The target was Alba, an archaeal DNA/RNA-binding protein: MSAQPSSIYIGKKPLLNYVLAAMINFNSGVDTVILKARGNMIGKAVDVARMVIERMLNTVKIEDIKIDSEFIEQEGGGKRRVSTIEITLKHELA

The starting binder was a nanobody of 121 residues: QVQLVESGGGLVQAGGSLRLSCAASGFTGIVWRMEWYRQAPGKEREGLAFISSNGHGTRYADSVKGRFTISRDNAKNTVYLQMNSLKPEDTAVYYCNVKLLLESFVLEDYWGQGTQVTVSA

The predicted pose of the binder on its target:
Amino acid sequence: MSAQPSSIYIGKKPLLNYVLAAMINFNSGVDTVILKARGNMIGKAVDVARMVIERMLNTVKIEDIKIDSEFIEQEGGGKRRVSTIEITLKHELA
Amino acid sequence: QVQLVESGGGLVQAGGSLRLSCAASGFTGIVWRMEWYRQAPGKEREGLAFISSNGHGTRYADSVKGRFTISRDNAKNTVYLQMNSLKPEDTAVYYCNVKLLLESFVLEDYWGQGTQVTVSA
């Protein structure tokens, strides 16, 4: 039976807010959290992933990383392509 | 000083039940969650279950899912492990663990002394 994954969209809030959100999700009993980010937030998502692993005493592992792209609307019309990332974190009982 | 004291261990026949208790005191931080572990002779310690501080988040290792139940009593700062359908392979020293949440969301471990559970055929 698959876990009930939770998704966290990385944005402008302080880094530690996203770290805490991931920890709270794992503490609720789910075993999988997916960090999602695009464009200039991708580096921040990587930082969040690494810090969650450290704060969870290495009981969390990176299970998968998906890299893709999507189109977003530009001011003045038209669309541009932006990179996306999905980092899947898995919590295991130590 | 944080202290965790396990009790309720003992000798039981296969198929039987035991209820372990872990009384916790002396916390200087925020309890994040409470956990049970066990270690059989010659084996690595394994995590069995955790329960979040509000009691709603639980998770179990596959080896005990359906047979063991973790619960807590916040008023007594006590966590329990109800162990049913015990098997000889459940023979081990059982340990309570508390994770405290410190500043910057760092977790810190505290361990009890352990209680022996022996399951005879």

All structures and binding effects here were model predictions, and experiments might show otherwise. Numbering runs sequentially along each chain, not by an antibody scheme, and residues belong to the binder unless identified as the target's.

The site had a largely hydrophobic helical face and a more polar flank. In the nanobody's third binding loop, CDR3, Phe105 lay against target Leu16, Leu20 and Met23, and Leu107 against target Met23, Met56 and Leu57, while Ser104 and Val106 met target Arg55. Trp32 in CDR1 covered target Met23, Ile24 and Asn27. From CDR2, Phe50 touched target Asn27, His91 and Leu93, and Arg59 formed a salt bridge with target Asp31.

Each trial was built on and compared with the best design so far, called the reference.

## Trial 1: Positions 47 and 105

Given Gly47→Arg + Phe105→Tyr, predicted binding dropped sharply. Framework Gly47 had grazed target Leu93 and Ala94, and Phe105 had rested on target Leu16, Leu20 and Met23. The variant could not be placed reliably, so its contacts were unknown. A bulky arginine or a hydroxyl on the nonpolar patch could each have been responsible.

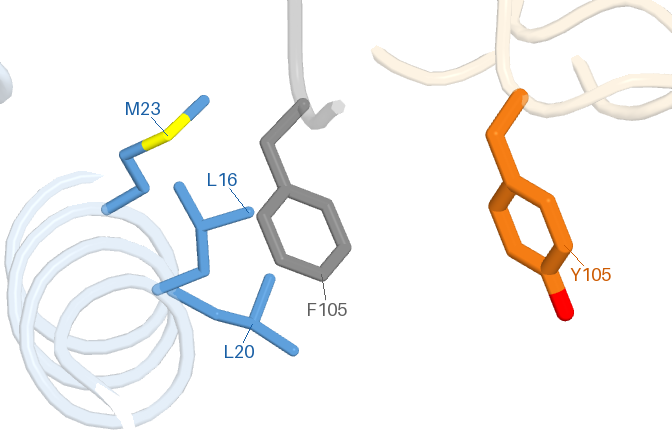
Phe105→Tyr laid onto the earlier pose, with the old side chain in gray, the new one in orange, and target Leu16, Leu20 and Met23 in blue. The close-ups each come from a single predicted structure, whose polar contacts are dashed; the description keeps to bonds found in a majority of the models.

## Trial 2: Positions 46, 48 and 107

For Glu46→Phe + Leu48→His + Leu107→Asp, computed affinity showed a large decline from the reference, and no dependable pose emerged. Glu46 and Leu48 had made little or no contact, whereas Leu107 had sat among target Met23, Met56 and Leu57. Stripping water from a carboxylate in such a nonpolar setting is costly, which made Asp107 a plausible cause, though it was not tested alone.

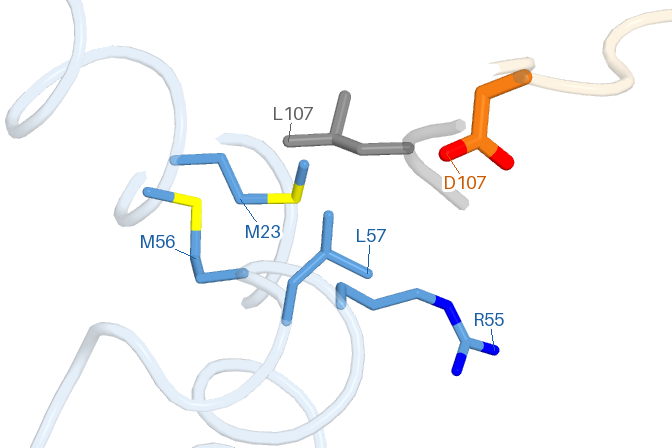
Leu107→Asp laid onto the earlier pose, beside target Met23, Arg55, Met56 and Leu57.

## Trial 3: Positions 47, 104 and 106

Given Gly47→Asp + Ser104→Phe + Val106→Ile, the model expected improved binding, and this design became the reference. Asp47 pressed against target Leu93, which glycine had only skimmed. Ile106 stayed on target Arg55, and Phe104 kept the hydrogen bond to it, which came from the backbone and did not need serine's hydroxyl. Arg33 and Phe50 both lost contact with target His91. These shifts did not clearly explain the gain.

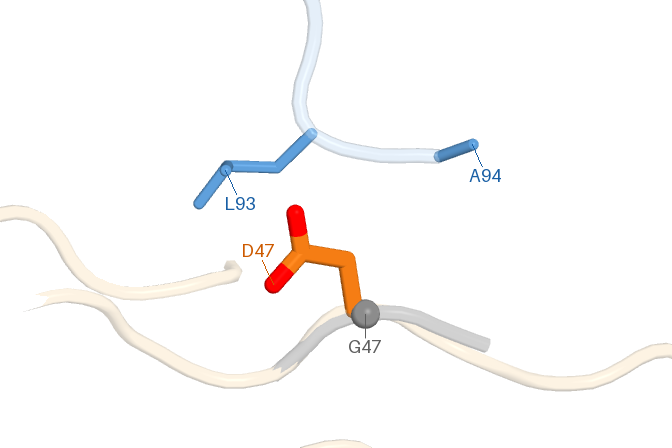
Gly47→Asp beside target Leu93 and Ala94.

## Trial 4: Positions 107 and 109

With Leu107→Trp + Asp109→Asn, modelled binding fell steeply. In the reference, Leu107 leaned on target Met23 and Asp109 just reached target Leu57; the variant had no trustworthy placement. Tryptophan is hydrophobic but much larger than leucine and may not have fitted, although the loss of charge at 109 could also have mattered.

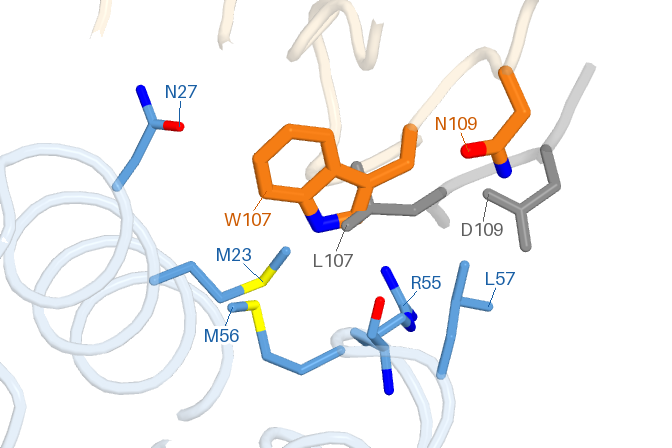
Leu107→Trp + Asp109→Asn near target Met23, Asn27, Arg55, Met56 and Leu57.

## Trial 5: Positions 50, 104 and 106

Phe50→Asp + Phe104→Ile + Ile106→Val put predicted affinity far below the reference and left the pose uncertain. Valine at 106 had already contacted target Arg55 in the starting design, and residue 104 had bonded to that arginine through its backbone. Suspicion therefore fell mainly on position 50, where a small charged group replaced a ring lying on target Asn27 and Leu93.

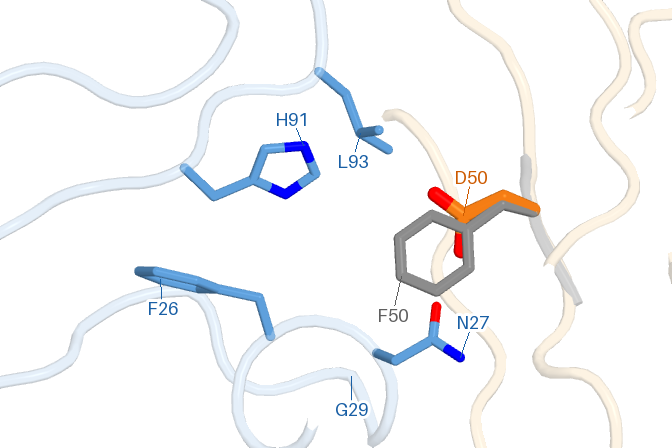
Phe50→Asp laid onto the earlier pose, near target Phe26, Asn27, Gly29, His91 and Leu93.

## Trial 6: Positions 47 and 105

Given Asp47→Gly + Phe105→Leu, binding was expected to improve, and both changes were carried forward. Leu105 retained the contacts with target Leu16, Leu20 and Met23, reached target Val19, and added a backbone hydrogen bond to target Arg55. The restored Gly47 eased off target Leu93, while Phe50 regained target His91. A branched aliphatic chain may have followed the helix surface better than a flat ring, but the return to glycine could have shared the credit.

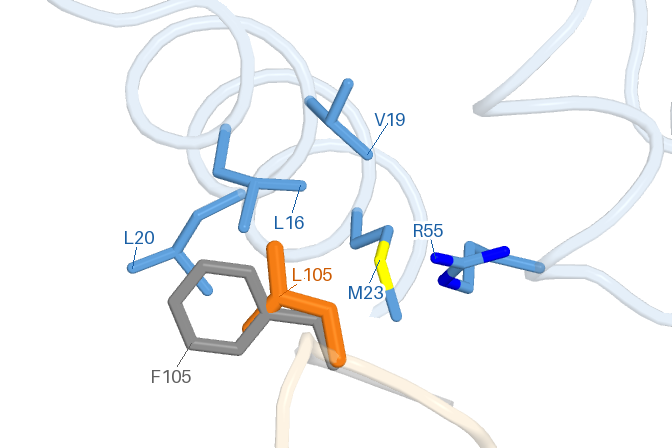
Phe105→Leu among target Leu16, Val19, Leu20, Met23 and Arg55.

## Trial 7: Positions 47, 48 and 107

With Gly47→Val + Leu48→Met + Leu107→Ile, predicted binding dropped. Val47 settled against target Leu93, Met48 brushed it as leucine had, and Ile107 kept the contacts with target Met23 and Leu57. Ser52 even gained a contact with target Asn27. Nothing here accounted for the loss, a reminder that touching the target does not guarantee a favorable fit.

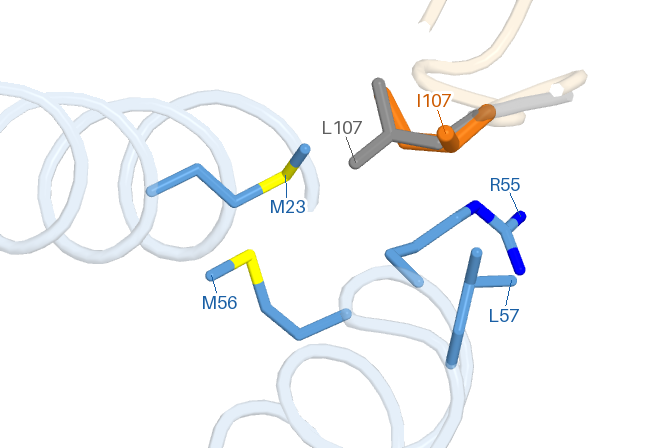
Leu107→Ile beside target Met23, Arg55, Met56 and Leu57.

## Trial 8: Positions 50 and 104

For Phe50→Tyr + Phe104→Ser, computed affinity declined greatly from the reference, with no reliable complex to inspect. Phe50 had fitted against target Asn27, His91 and Leu93, where an added hydroxyl might have been awkward. Serine at 104 had supported the backbone bond to target Arg55 at the start, but phenylalanine may have helped shape the loop. The two effects could not be separated.

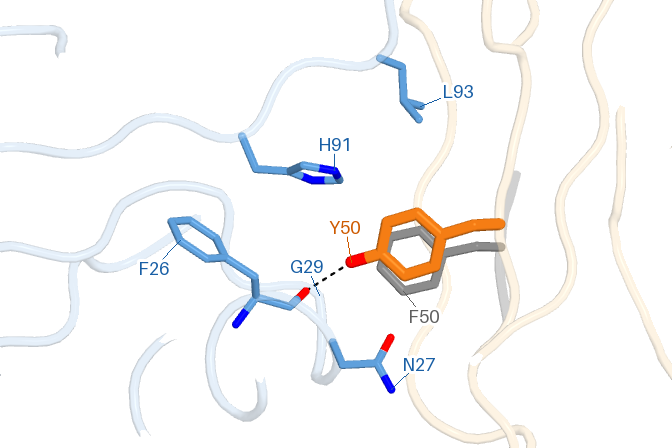
Phe50→Tyr near target Phe26, Asn27, Gly29, His91 and Leu93.

## Trial 9: Positions 106 and 109

Given Ile106→Val + Asp109→Arg, the model expected essentially unaltered binding, so the reference stayed. Valine lay against target Arg55 as isoleucine had, and Arg109 made fuller contact with target Leu57 than aspartate did. Unless the changes offset each other, neither the extra carbon at 106 nor the sign of the charge at 109 mattered much.

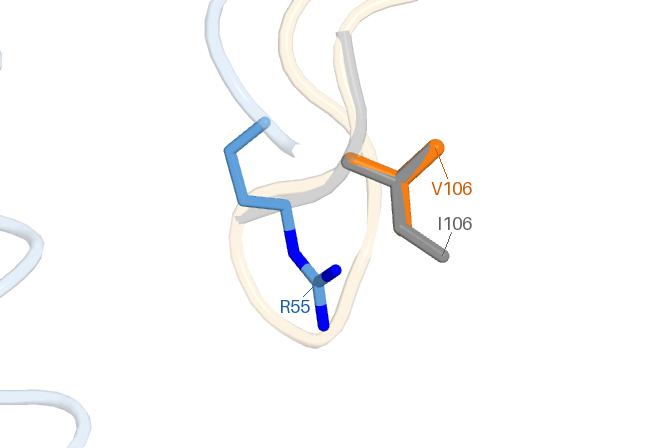
Ile106→Val beside target Arg55.

## Trial 10: Positions 101, 105 and 109

With Leu101→Tyr + Leu105→Gln + Asp109→Asn, modelled binding dropped heavily, and the binder's position became uncertain. Leu101 had only grazed target Met23, and Asp109 target Leu57. Leu105, however, had covered target Leu16, Val19, Leu20 and Met23. Those side chains offer an amide no hydrogen-bonding partners, so glutamine was the likeliest problem.

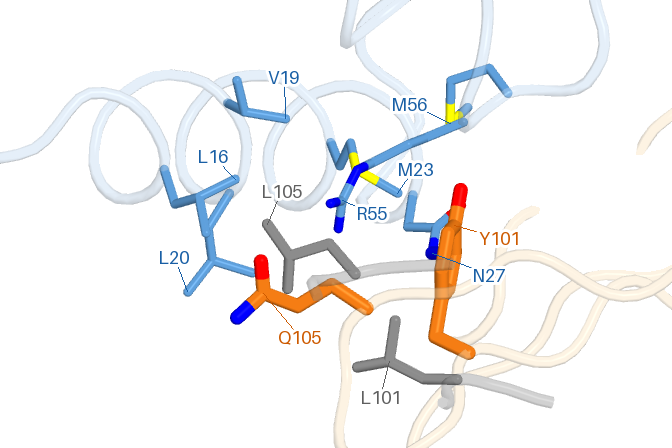
Leu105→Gln + Leu101→Tyr with target residues including Leu16, Val19, Leu20 and Met23.

## Trial 11: Positions 48 and 50

Leu48→His + Phe50→Trp brought a decline from the reference in predicted affinity. Trp50 kept target Asn27 and His91 and reached target Gly29, while Arg33 gained a hydrogen bond to target Asn27. Yet both changed positions lost touch with target Leu93. The new interactions may not have repaid the loss of that hydrophobic contact.

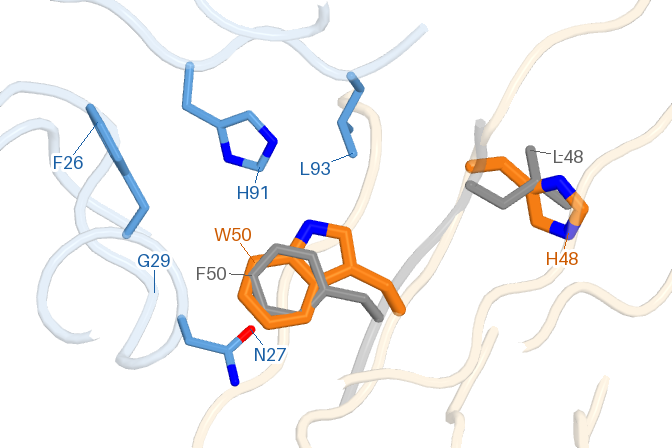
Phe50→Trp + Leu48→His near target Phe26, Asn27, Gly29, His91 and Leu93.

## Trial 12: Positions 48 and 99

Given Leu48→Gln + Lys99→Glu, the model expected greatly diminished binding and found no convincing pose. Leu48 had skimmed target Leu93, and Lys99 in CDR3 had rested on target Leu57. Lysine's long hydrocarbon stem can serve as a nonpolar surface, so shortening it and reversing its charge might have hurt. A polar residue at 48 could also have disturbed the framework.

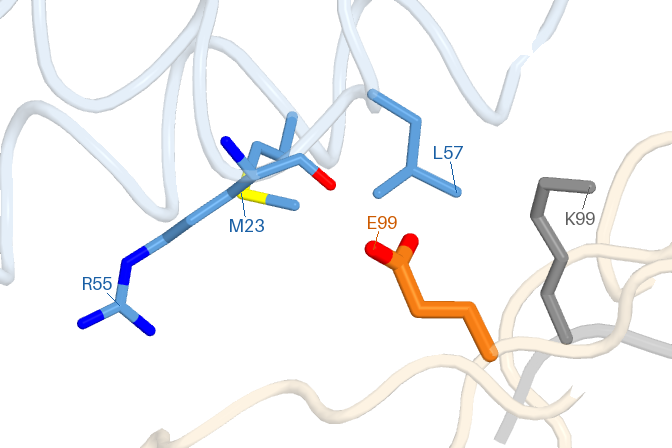
Lys99→Glu near target Met23, Arg55 and Leu57.

## Trial 13: Positions 103 and 109

With Glu103→Pro + Asp109→Ser, predicted binding rose, giving a new reference. Position 103 had no lasting target contact before or after, and Ser109 gave up aspartate's faint touch on target Leu57. Nearby, Leu105 now packed against target Arg55, though its backbone hydrogen bond was no longer seen. Proline restricts backbone motion and may have steadied CDR3, but the contacts did not establish which change helped, or how.

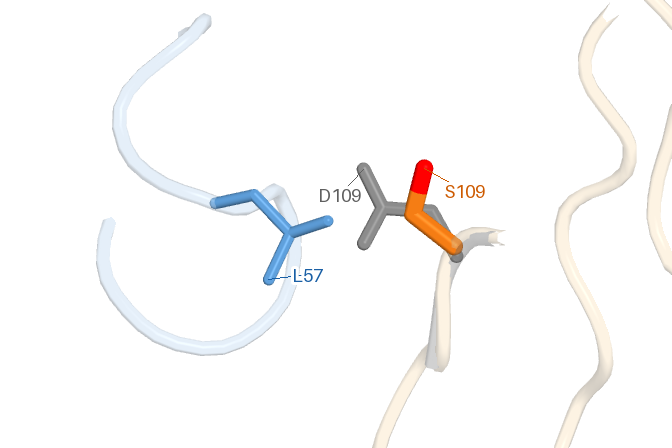
Asp109→Ser beside target Leu57.

## Trial 14: Positions 47 and 105

For Gly47→Asp + Leu105→Trp, computed affinity fell far short of the reference. Asp47 made closer contact with target Leu93 and Ala94. Trp105 still covered target Leu16, Val19, Leu20 and Met23 and hydrogen-bonded to the backbone of target Leu16, but lost target Arg55. Since Asp47 had been part of the predicted gain in trial 3, tryptophan's bulk seemed the more probable cause.

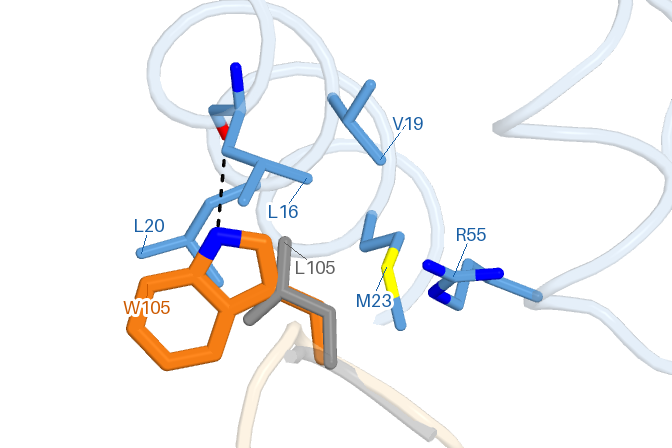
Leu105→Trp among target Leu16, Val19, Leu20, Met23 and Arg55.

## Trial 15: Positions 30 and 108

Given Ile30→Tyr + Glu108→Lys, expected binding was about the same, and neither change was kept. Neither position 30 in CDR1 nor 108 in CDR3 engaged the target steadily, before or after. That probably explained why a new ring and a charge reversal were tolerated.

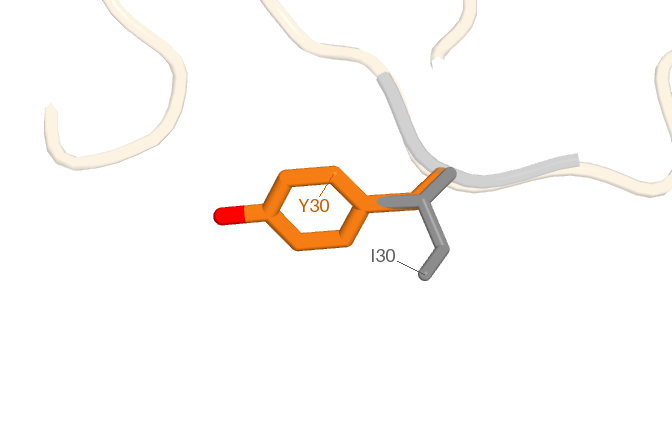
Ile30→Tyr, with no target residue close enough to be drawn.

## Trial 16: Positions 47, 105 and 106

With Gly47→Ser + Leu105→His + Ile106→Met, modelled binding dropped sharply. Ser47 lay more closely on target Leu93 and Ala94, and Met106 preserved the contact with target Arg55. His105 kept target Leu16, Leu20 and Met23 but lost target Val19 and Arg55. A polar ring covering less of the patch offered a reasonable explanation, without clearing the other changes.

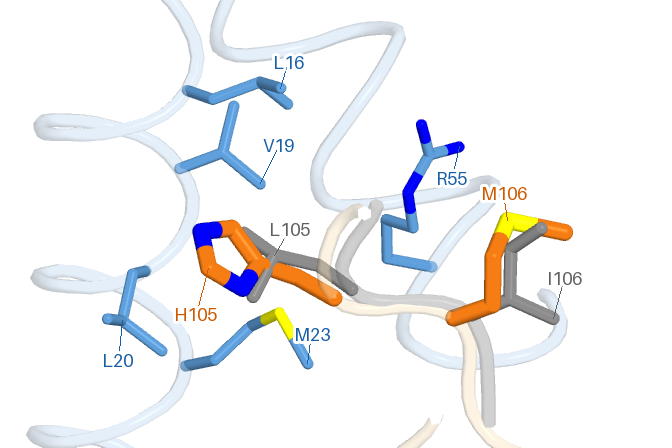
Leu105→His + Ile106→Met near target Leu16, Val19, Leu20, Met23 and Arg55.

## Trial 17: Positions 105, 106 and 107

Leu105→Ser + Ile106→Leu + Leu107→Thr produced a steep decline from the reference in predicted affinity, and no pose could be trusted. Leu105 had spanned the helical patch, Ile106 had met target Arg55, and Leu107 target Met23. Small hydroxyl-bearing residues at 105 and 107 probably removed much of the nonpolar surface that the loop presented.

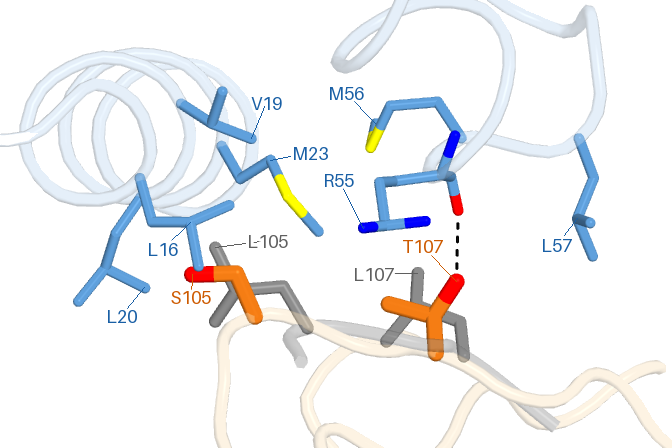
Leu105→Ser + Leu107→Thr with target residues including Leu16, Leu20, Met23, Arg55 and Leu57.

## Trial 18: Positions 47 and 50

Given Gly47→Val + Phe50→Tyr, the model expected diminished binding. Val47 sat more firmly on target Leu93 and Ala94. Tyr50 kept target Asn27, His91 and Leu93 and added a hydrogen bond to the backbone of target Phe26. The contacts left the decline unexplained, although each change had also appeared in an earlier losing trial.

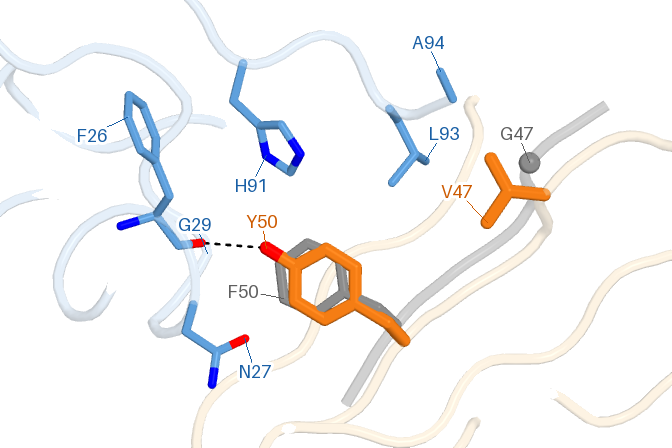
Phe50→Tyr + Gly47→Val near target Phe26, Asn27, Gly29, His91, Leu93 and Ala94.

## The resulting design

The overall best was the reference from trial 13: QVQLVESGGGLVQAGGSLRLSCAASGFTGIVWRMEWYRQAPGKEREGLAFISSNGHGTRYADSVKGRFTISRDNAKNTVYLQMNSLKPEDTAVYYCNVKLLLPFLILESYWGQGTQVTVSA

It differed from the start by Glu103→Pro + Ser104→Phe + Phe105→Leu + Val106→Ile + Asp109→Ser, all in CDR3. Its predicted binding was far better than the starting design's, and its interface was modelled with confidence.

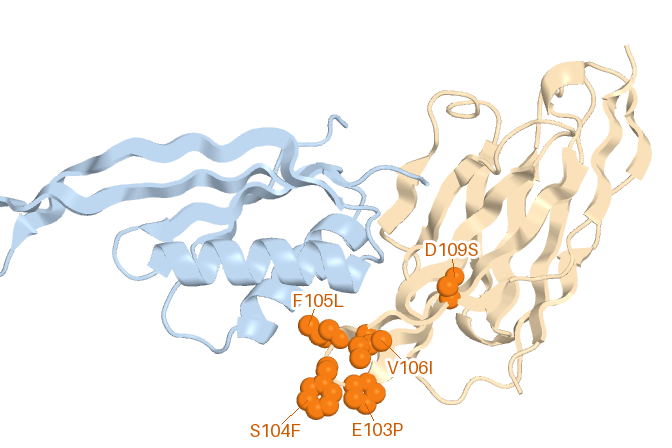
The final complex, with the target in pale blue, the binder in pale orange, and side chains that differ from the start as orange spheres.

## What the predictions favored

Every trial combined changes, so preferences at single positions remained inferences. The clearest was for leucine at 105, against target Leu16, Val19, Leu20, Met23 and Arg55; designs with aromatic or polar residues there all fared worse. The predictions also favored leucine at 107 on target Met23, isoleucine or valine at 106 on target Arg55, and Lys99 on target Leu57. Phe104 supplied a backbone hydrogen bond to target Arg55, with Pro103 possibly holding the loop in shape.

On the flank, they favored phenylalanine at 50 over aspartate, tyrosine or tryptophan, along with framework Gly47 and Leu48. Trp32 and Arg59, hydrogen-bonded to target Asn27 and His91 respectively, also carried the interface but were never varied. Positions 30, 108 and 109 appeared more forgiving. Overall, the predictions favored closely fitting hydrophobic side chains at 50, 105 and 107, and argued against charge, polarity or extra bulk there, even when these brought a new hydrogen bond.